The target is an HPt domain-containing protein from a Sphingobacteriales bacterium.

Target sequence: MDDTLYAEEVFGNFLKQTEAEIMKLDDLANTGDIHKFRAQLHKIKPTFSLVGLSNLTHESEKLLSICDTSSDFDIILSQYKLWLLLARQWIPFAGEEYQRLQTYNQRQ

Starting minibinder sequence: SLESYEIYRFPGIADALREAEREYREGGLSEEEALERFRERARAKVEKIIRELEEVLAESDDDDDESVASLRQMYEKLVAFHERRFGDDQ

A model of the two together, with the target as the first chain:
């Protein structure tokens, strides 16, 4: 029971912050500040694992590796846009899980 | 039972649960063997996330930042979860 209350709170925090964190990432990608872009992606990557989005964590690791091995911003930007499409596909599943946890916890 | 593991979906345990269910339904594993595999995988995933969060928090310079504060709160909850579910049990 306490675990499902923990889970609900973590999913809620993730969903509250994730849009703003991705907006920061998008702003950094568009300004071309590769160092800050990498730092922001590194910061938010573990939050995807926290809500069970392991595929998005793997894609984030791939993008971080590209940031580390390429000096070509156009390559990084094109890979970021693919990453963003995947994030938009996968993050709504965390929203569905949040609703399930809310419903379960309310029946207590 | 495998159904009771729904409370372990926090944090990032869902993959371990899905793999254990597949091994039970489709593989040659008994329910007991699948539960043991689930527990081992879940522990490893949680410990990996803890290490990643510790690295990120150690690198963060701005404890006043709302996003860093939110991340620290999630980290503290994960550590408490890990101790309760995987600490000292035999």

All structures and binding outcomes here are predictions from modeled complexes, and none is a measurement.

## Trial 1: R9Q/M74L

If R9Q/M74L is made, the binder is predicted to bind worse than the parent sequence, meaning the best design so far. In a binder loop, Arg9 rests against target Glu97, close to the like-charged Arg100, whereas Gln9 makes no lasting contact. On binder helix 3, Met74 touches target Asn13 and Leu50, but Leu74 keeps only Leu50. Binder Phe10 and Pro11 gain some packing, evidently too little to compensate. Either substitution could be responsible, and neither is kept.

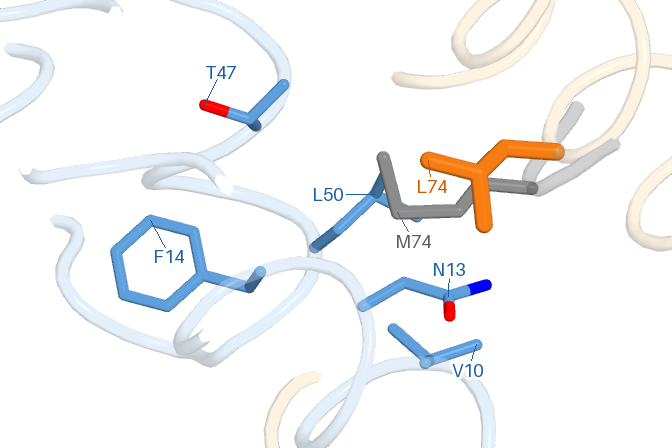
M74L is shown with the old side chain in gray, the new one in orange, and target residues, including Asn13 and Leu50, in blue. Dashes in these pictures mark polar contacts in a single prediction; a bond that most other predictions lack is treated as absent in the text.

## Trial 2: E59D

In the E59D variant, the modeled interaction weakens. Glu59, on binder helix 2, hydrogen-bonds to target His42. Aspartate carries the same charge but is one carbon shorter, and it only grazes the histidine. Reach therefore seems to matter here, and Glu59 stays.

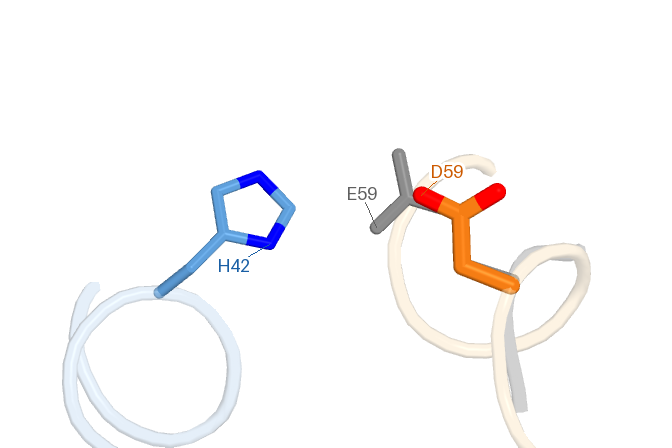
E59D is shown beside target His42.

## Trial 3: L53W/M74L

The predicted outcome of L53W/M74L is a large loss of binding. In the parent sequence, Leu53 on helix 2 lies against target Pro46 and Leu50, while binder Met74 meets target Asn13 and Leu50. The variant cannot be placed reliably on the target, so its contacts are unknown. Tryptophan may be too bulky, but its effect cannot be separated from that of M74L. Both are dropped.

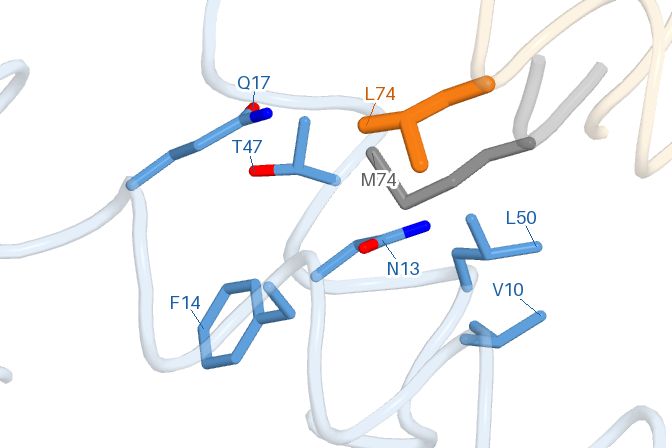
M74L is shown among target residues including Asn13, Phe14 and Leu50.

## Trial 4: E59Y

E59Y gives a binder that is expected to hold more loosely than the parent sequence. The hydrogen bond to target His42 disappears, and binder Tyr59 finds no stable partner. Tyrosine is long and can form hydrogen bonds, but its rigid ring may be unable to position the hydroxyl suitably. The more flexible glutamate is retained.

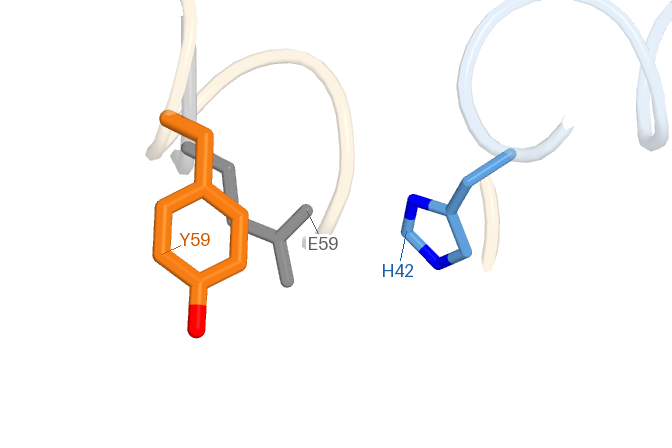
E59Y is shown with target His42.

## Trial 5: F10W

The F10W variant's predicted affinity stays about level with that of the parent sequence. Phe10, in the binder loop, contacts target Tyr6, Ala7 and Val10, whereas the larger Trp10 leans on target Phe11 instead. One set of nonpolar contacts appears to replace another of similar value, and the substitution is not carried forward.

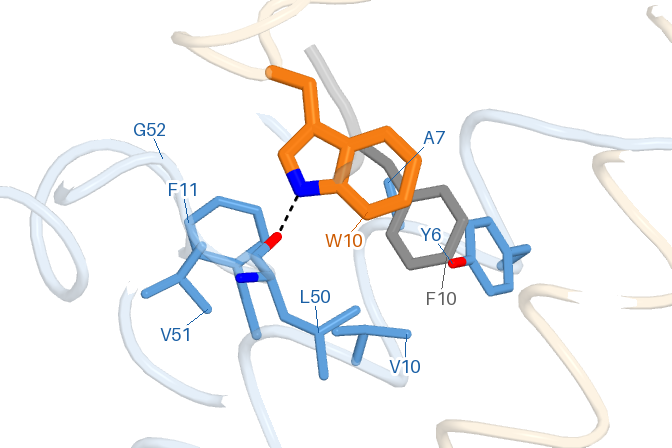
F10W is shown near target Tyr6, Ala7, Val10 and Phe11.

## Trial 6: K77L

The computed affinity conferred by K77L exceeds that of the parent sequence. Lys77, on binder helix 3, lies against target Tyr6 and Glu9 and forms a salt bridge with the latter. Leucine gives up the bridge, keeps both packing partners and adds target Val10. Nearby, binder Met74 now reaches target Phe14, and binder Ala80 meets target Tyr6.

An exposed salt bridge is often worth little, because water already solvates both charges well. Broader nonpolar packing plausibly outweighs it here. K77L enters the parent sequence.

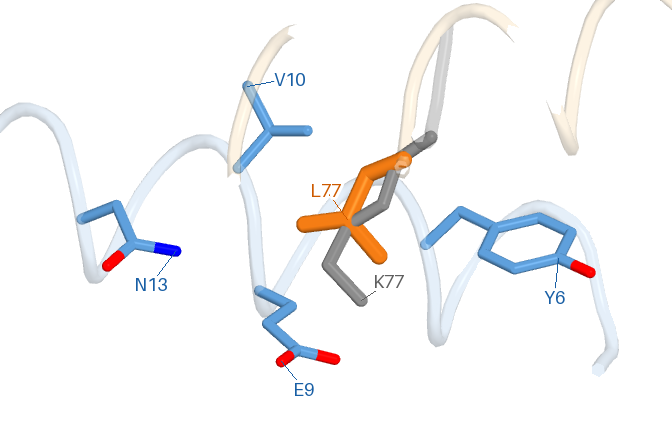
K77L is shown with target Tyr6, Glu9, Val10 and Asn13.

## Trial 7: E40A

If E40A is made, the binder is expected to bind about equally well. Neither glutamate nor alanine at this helix 2 position makes sustained contact with the target. A salt bridge appears elsewhere, between binder Arg9 and target Glu97, without evident benefit. The binder keeps Glu40.

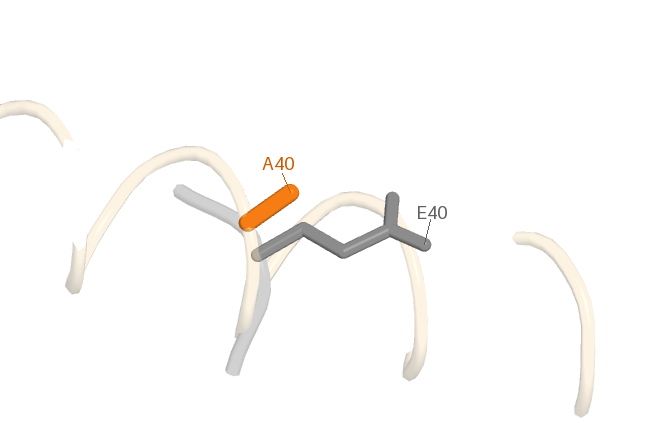
E40A is shown with no target residue close enough to draw.

## Trial 8: L53F

In the L53F variant, the predicted strength of the interaction is preserved. Binder Leu53 touches only target Pro46 in the current parent sequence, while Phe53 also reaches target Thr47 and Leu50. The site seems to have room for an aromatic ring, but the added contacts bring no clear gain, so leucine remains.

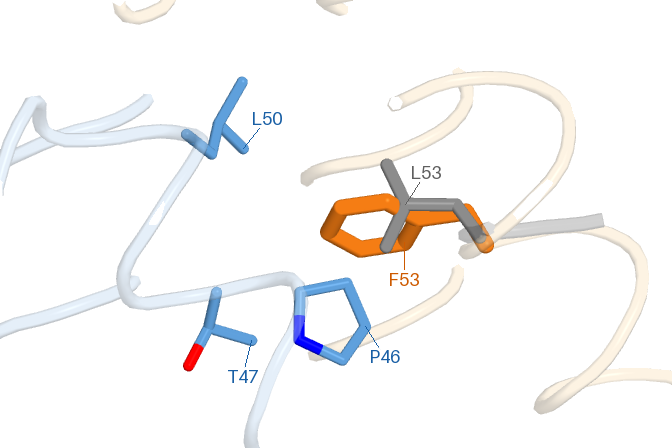
L53F is shown against target Pro46, Thr47 and Leu50.

## Trial 9: L53Y

The computed outcome of L53Y is a large loss of binding. Binder Tyr53 touches target Pro46, Thr47 and Leu50, just as phenylalanine does, but the surrounding contacts shift. Binder Ser67 trades its hydrogen bond to target Lys43 for one to Lys24, and binder Ser70 and Ala80 leave target Gln17 and Tyr6, respectively. New polar links from binder Glu52 to target Ser49 and from binder Asp65 to target Lys43 do not make up the difference.

Tyrosine differs from phenylalanine only by a hydroxyl, which suggests that this group is costly to fit or bury in a largely nonpolar patch. L53Y is discarded.

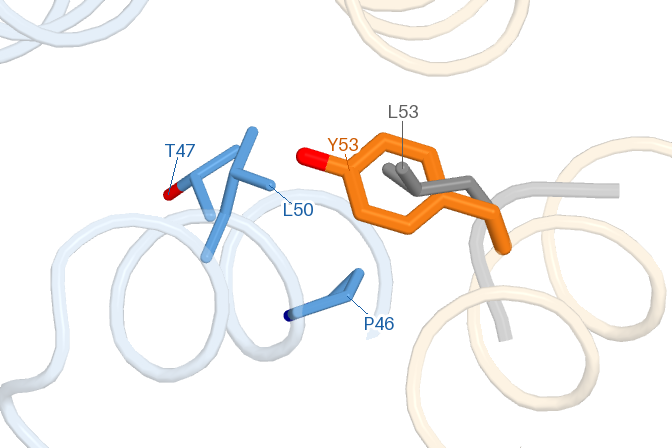
L53Y is shown against target Pro46, Thr47 and Leu50.

## Trial 10: M74L

M74L alone gives a binder predicted to be far looser than the parent sequence. Binder Met74 spans target Asn13, Phe14, Thr47 and Leu50. Leucine exchanges Phe14 for target Val10 and keeps the rest, while binder Arg9 and Arg84 gain contacts elsewhere. Methionine's flexible, unbranched chain probably fits this surface in a way that branched leucine cannot. M74L may thus also contribute to the losses in trials 1 and 3, although the parent sequence differs there. Met74 stays.

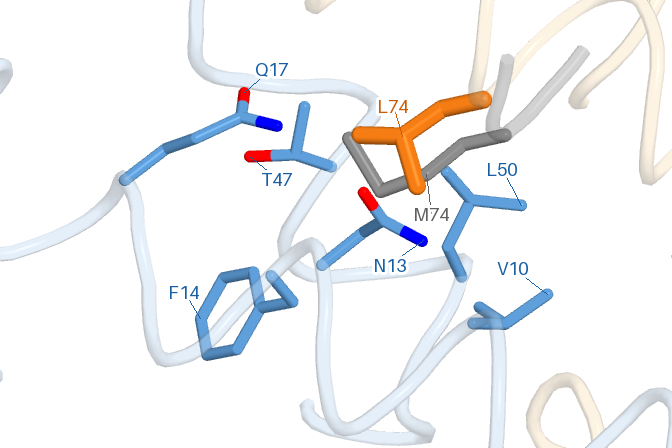
M74L is shown with target Val10, Asn13, Phe14, Gln17, Thr47 and Leu50.

## Trial 11: F10Y

The F10Y variant's modeled affinity stays roughly level with that of the parent sequence. Binder Tyr10 keeps the contact with target Ala7 but loses Val10, while binder Glu52 gains a salt bridge to target Lys45 and packing against Pro46. The loop seems to accommodate a hydroxyl much more easily than binder position 53 does. With no advantage to the change, Phe10 is retained.

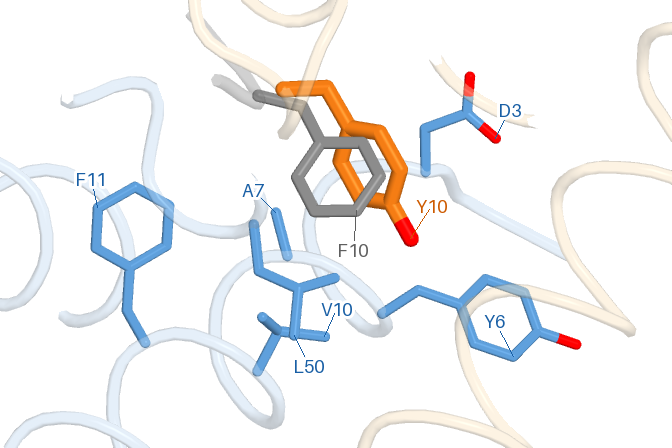
F10Y is shown among target residues including Ala7 and Val10.

## Trial 12: P11A/E21L

The predicted affinity conferred by P11A/E21L exceeds that of the parent sequence. Binder Pro11 sits against target Phe11, Leu50 and Val51, whereas Ala11 forms a hydrogen bond between its backbone and that of target Leu50. Proline lacks an amide hydrogen and restricts the backbone, so replacing it may free the loop to make this bond. Binder Arg9 also gains a salt bridge to target Glu97, and binder Glu52 meets target Pro46.

Position 21, on binder helix 1, has no persistent target contact before or after. P11A is therefore the likelier cause, though the trial does not isolate it. Both substitutions are carried forward.

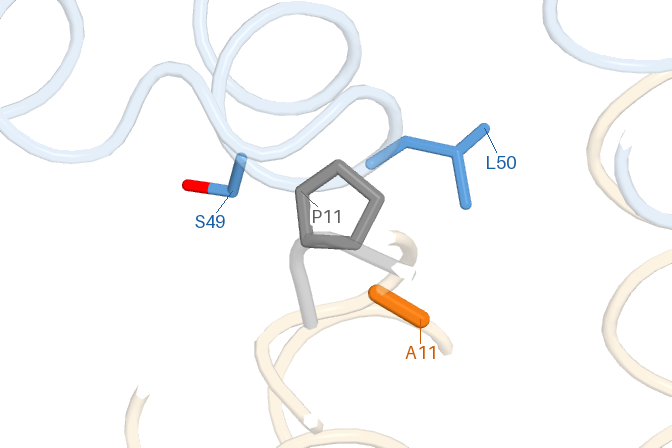
P11A is shown near target Ser49 and Leu50, with the old binder laid onto the new pose.

## Trial 13: E6F/Q73M

If E6F/Q73M is made, the binder is predicted to bind far worse. Glu6, in the binder loop, holds target Arg100 through a salt bridge and a backbone hydrogen bond, and Gln73 on binder helix 3 hydrogen-bonds to target Glu9. Both replacements are nonpolar and poorly suited to such charged partners. No trustworthy arrangement of the complex emerges, so the loss cannot be traced to either one. Neither is kept.

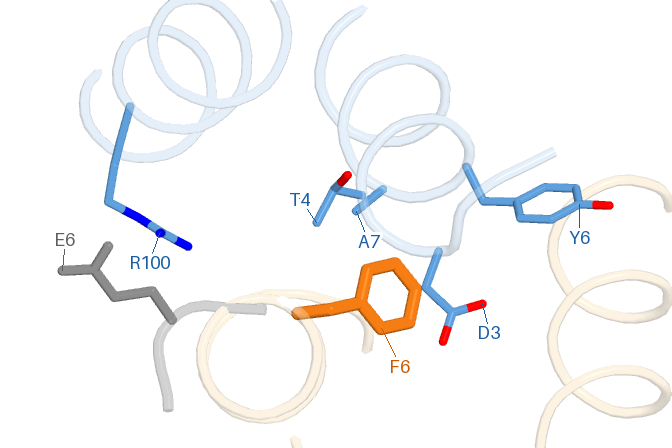
E6F is shown near target Asp3, Thr4 and Arg100, with the variant laid onto the earlier design's pose.

## Trial 14: A11E/E59F

In the A11E/E59F variant, the modeled interaction is greatly weakened. Binder Glu11 touches target Gly52 but lacks the backbone bond to Leu50. Binder Phe59 loses the hydrogen bond to target His42, and binder Glu52 comes away from target Pro46. The earlier substitutions at position 59 suggest that E59F does some of the harm, but its share is unknown. The parent sequence is unchanged.

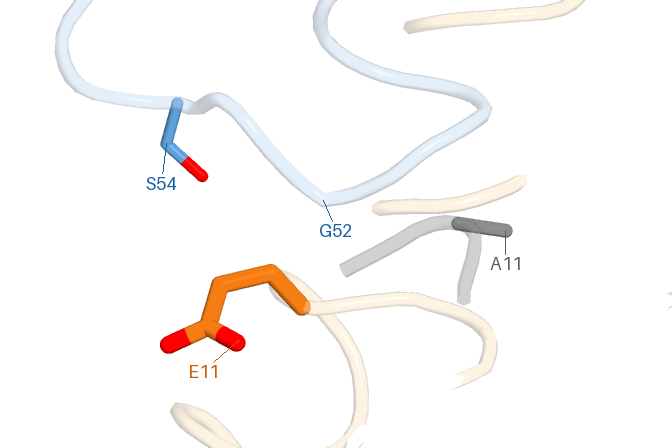
A11E is shown near target Gly52 and Ser54, with the old binder laid onto the new pose.

## Trial 15: R84I

The expected outcome of R84I is essentially no change in binding. Arg84, on binder helix 3, forms a salt bridge with target Asp3 and a hydrogen bond to the backbone of target Met1. Isoleucine instead nestles against target Met1 and Tyr6. Exchanging charge for packing appears only to break even here, in contrast to position 77, and Arg84 stays.

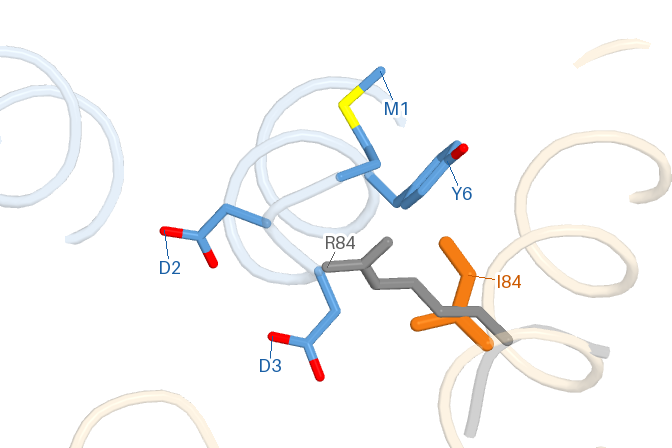
R84I is shown with target Met1, Asp2, Asp3 and Tyr6.

## Trial 16: A69E

A69E gives a binder predicted to be tighter than the parent sequence. Neither residue at this helix 3 position holds a contact with the target, so direct interactions do not explain the gain. Elsewhere, binder Asp63 and Asp64 form salt bridges with target Lys43 and Lys24, respectively, and binder Leu53 regains target Leu50. Binder Ile7, Arg9 and Phe10 give up some interactions. Extra negative charge may favor a position closer to the target's lysines, although this is only an inference. A69E joins the parent sequence.

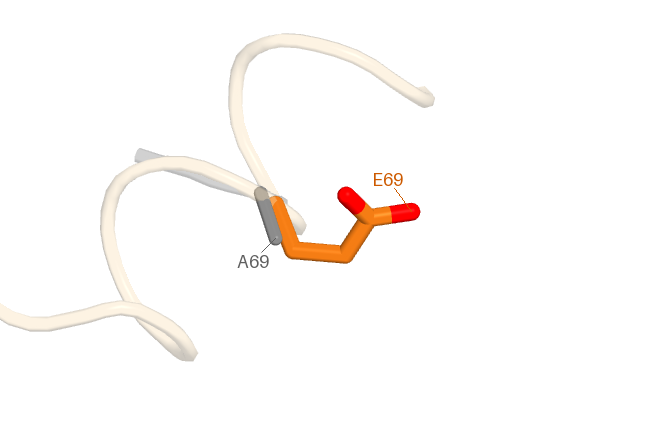
A69E is shown with no target residue near enough to draw.

## Trial 17: L77T

The L77T variant's computed affinity stays about level with that of the parent sequence. Binder Thr77 keeps leucine's contacts with target Glu9 and Val10, adds Tyr6 and hydrogen-bonds to Glu9, while binder Leu53 loses target Leu50. Both leucine and threonine are uncharged, shorter than lysine and in contact with Val10, which may be what this position favors. Leu77 is retained.

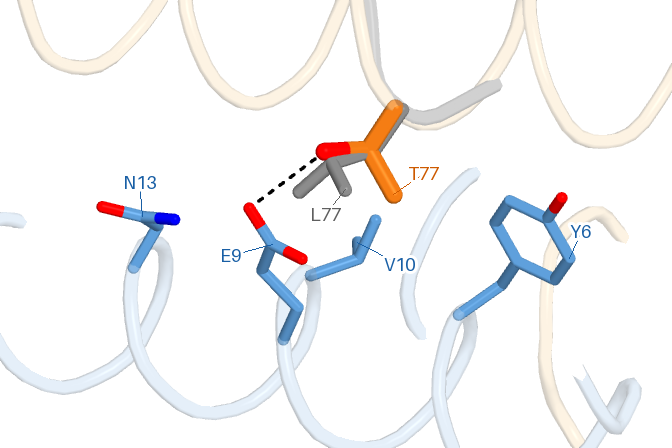
L77T is shown with target Tyr6, Glu9, Val10 and Asn13.

## Trial 18: A11S

The predicted affinity conferred by A11S trails far behind that of the parent sequence. Binder Ser11 loses the backbone bond to target Leu50 and only brushes Leu50, Val51 and Gly52. The neighboring backbone bond between binder Arg9 and target Gly52 also goes, as does packing of binder Phe10 on target Val10 and binder Leu53 on target Leu50. New contacts from binder Ile7, Arg9 and Phe10 do not compensate. Serine has the same backbone as alanine, so its hydroxyl presumably disturbs how the loop sits. Ala11 stays.

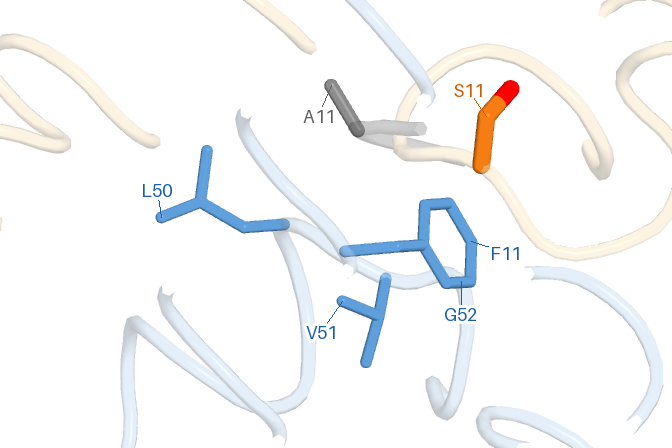
A11S is shown near target Phe11, Leu50, Val51 and Gly52, with the old binder laid onto the new pose.

## The final design

The best design is the one from trial 16. It carries P11A/E21L/A69E/K77L, has a confidently modeled interface and is predicted to bind far better than the starting sequence.

Final sequence: SLESYEIYRFAGIADALREALREYREGGLSEEEALERFRERARAKVEKIIRELEEVLAESDDDDDESVESLRQMYELLVAFHERRFGDDQ

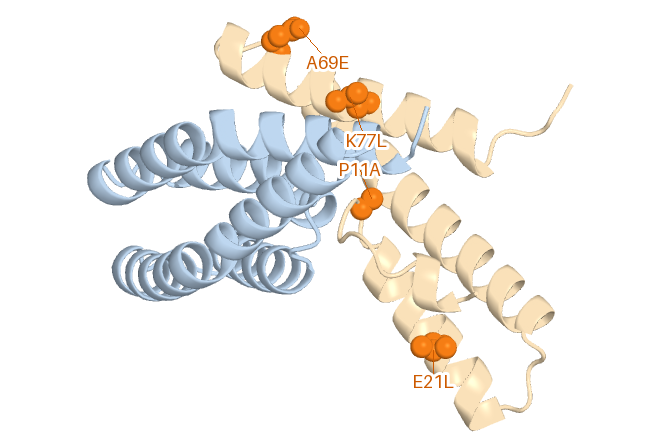
The whole final complex is shown with the target in pale blue, the binder in pale orange and the side chains that differ from the start as orange spheres.

## What this target wants from a binder

The predictions favor a nonpolar core around target Val10, Phe14, Pro46 and Leu50. On the binder, that means methionine at 74, leucine or phenylalanine at 53, and an uncharged leucine or threonine at 77. Binder Ile49, Val56 and Leu78 also line this surface but are untested. In the binder loop, phenylalanine, tyrosine and tryptophan all serve at 10, while alanine is favored at 11, where the backbone pairs with target Leu50.

Around the core, the predictions favor binder Glu59 reaching target His42, and glutamate at binder position 69, which may indirectly help nearby aspartates engage target Lys24 and Lys43. Binder positions 40 and 84 tolerate the substitutions tried.

The substitutions to avoid are leucine at 74, tyrosine at 53, serine at 11, and aspartate or tyrosine at 59. R9Q, L53W, E6F, Q73M, A11E and E59F also warrant caution, though their predicted losses come only from pairs of substitutions.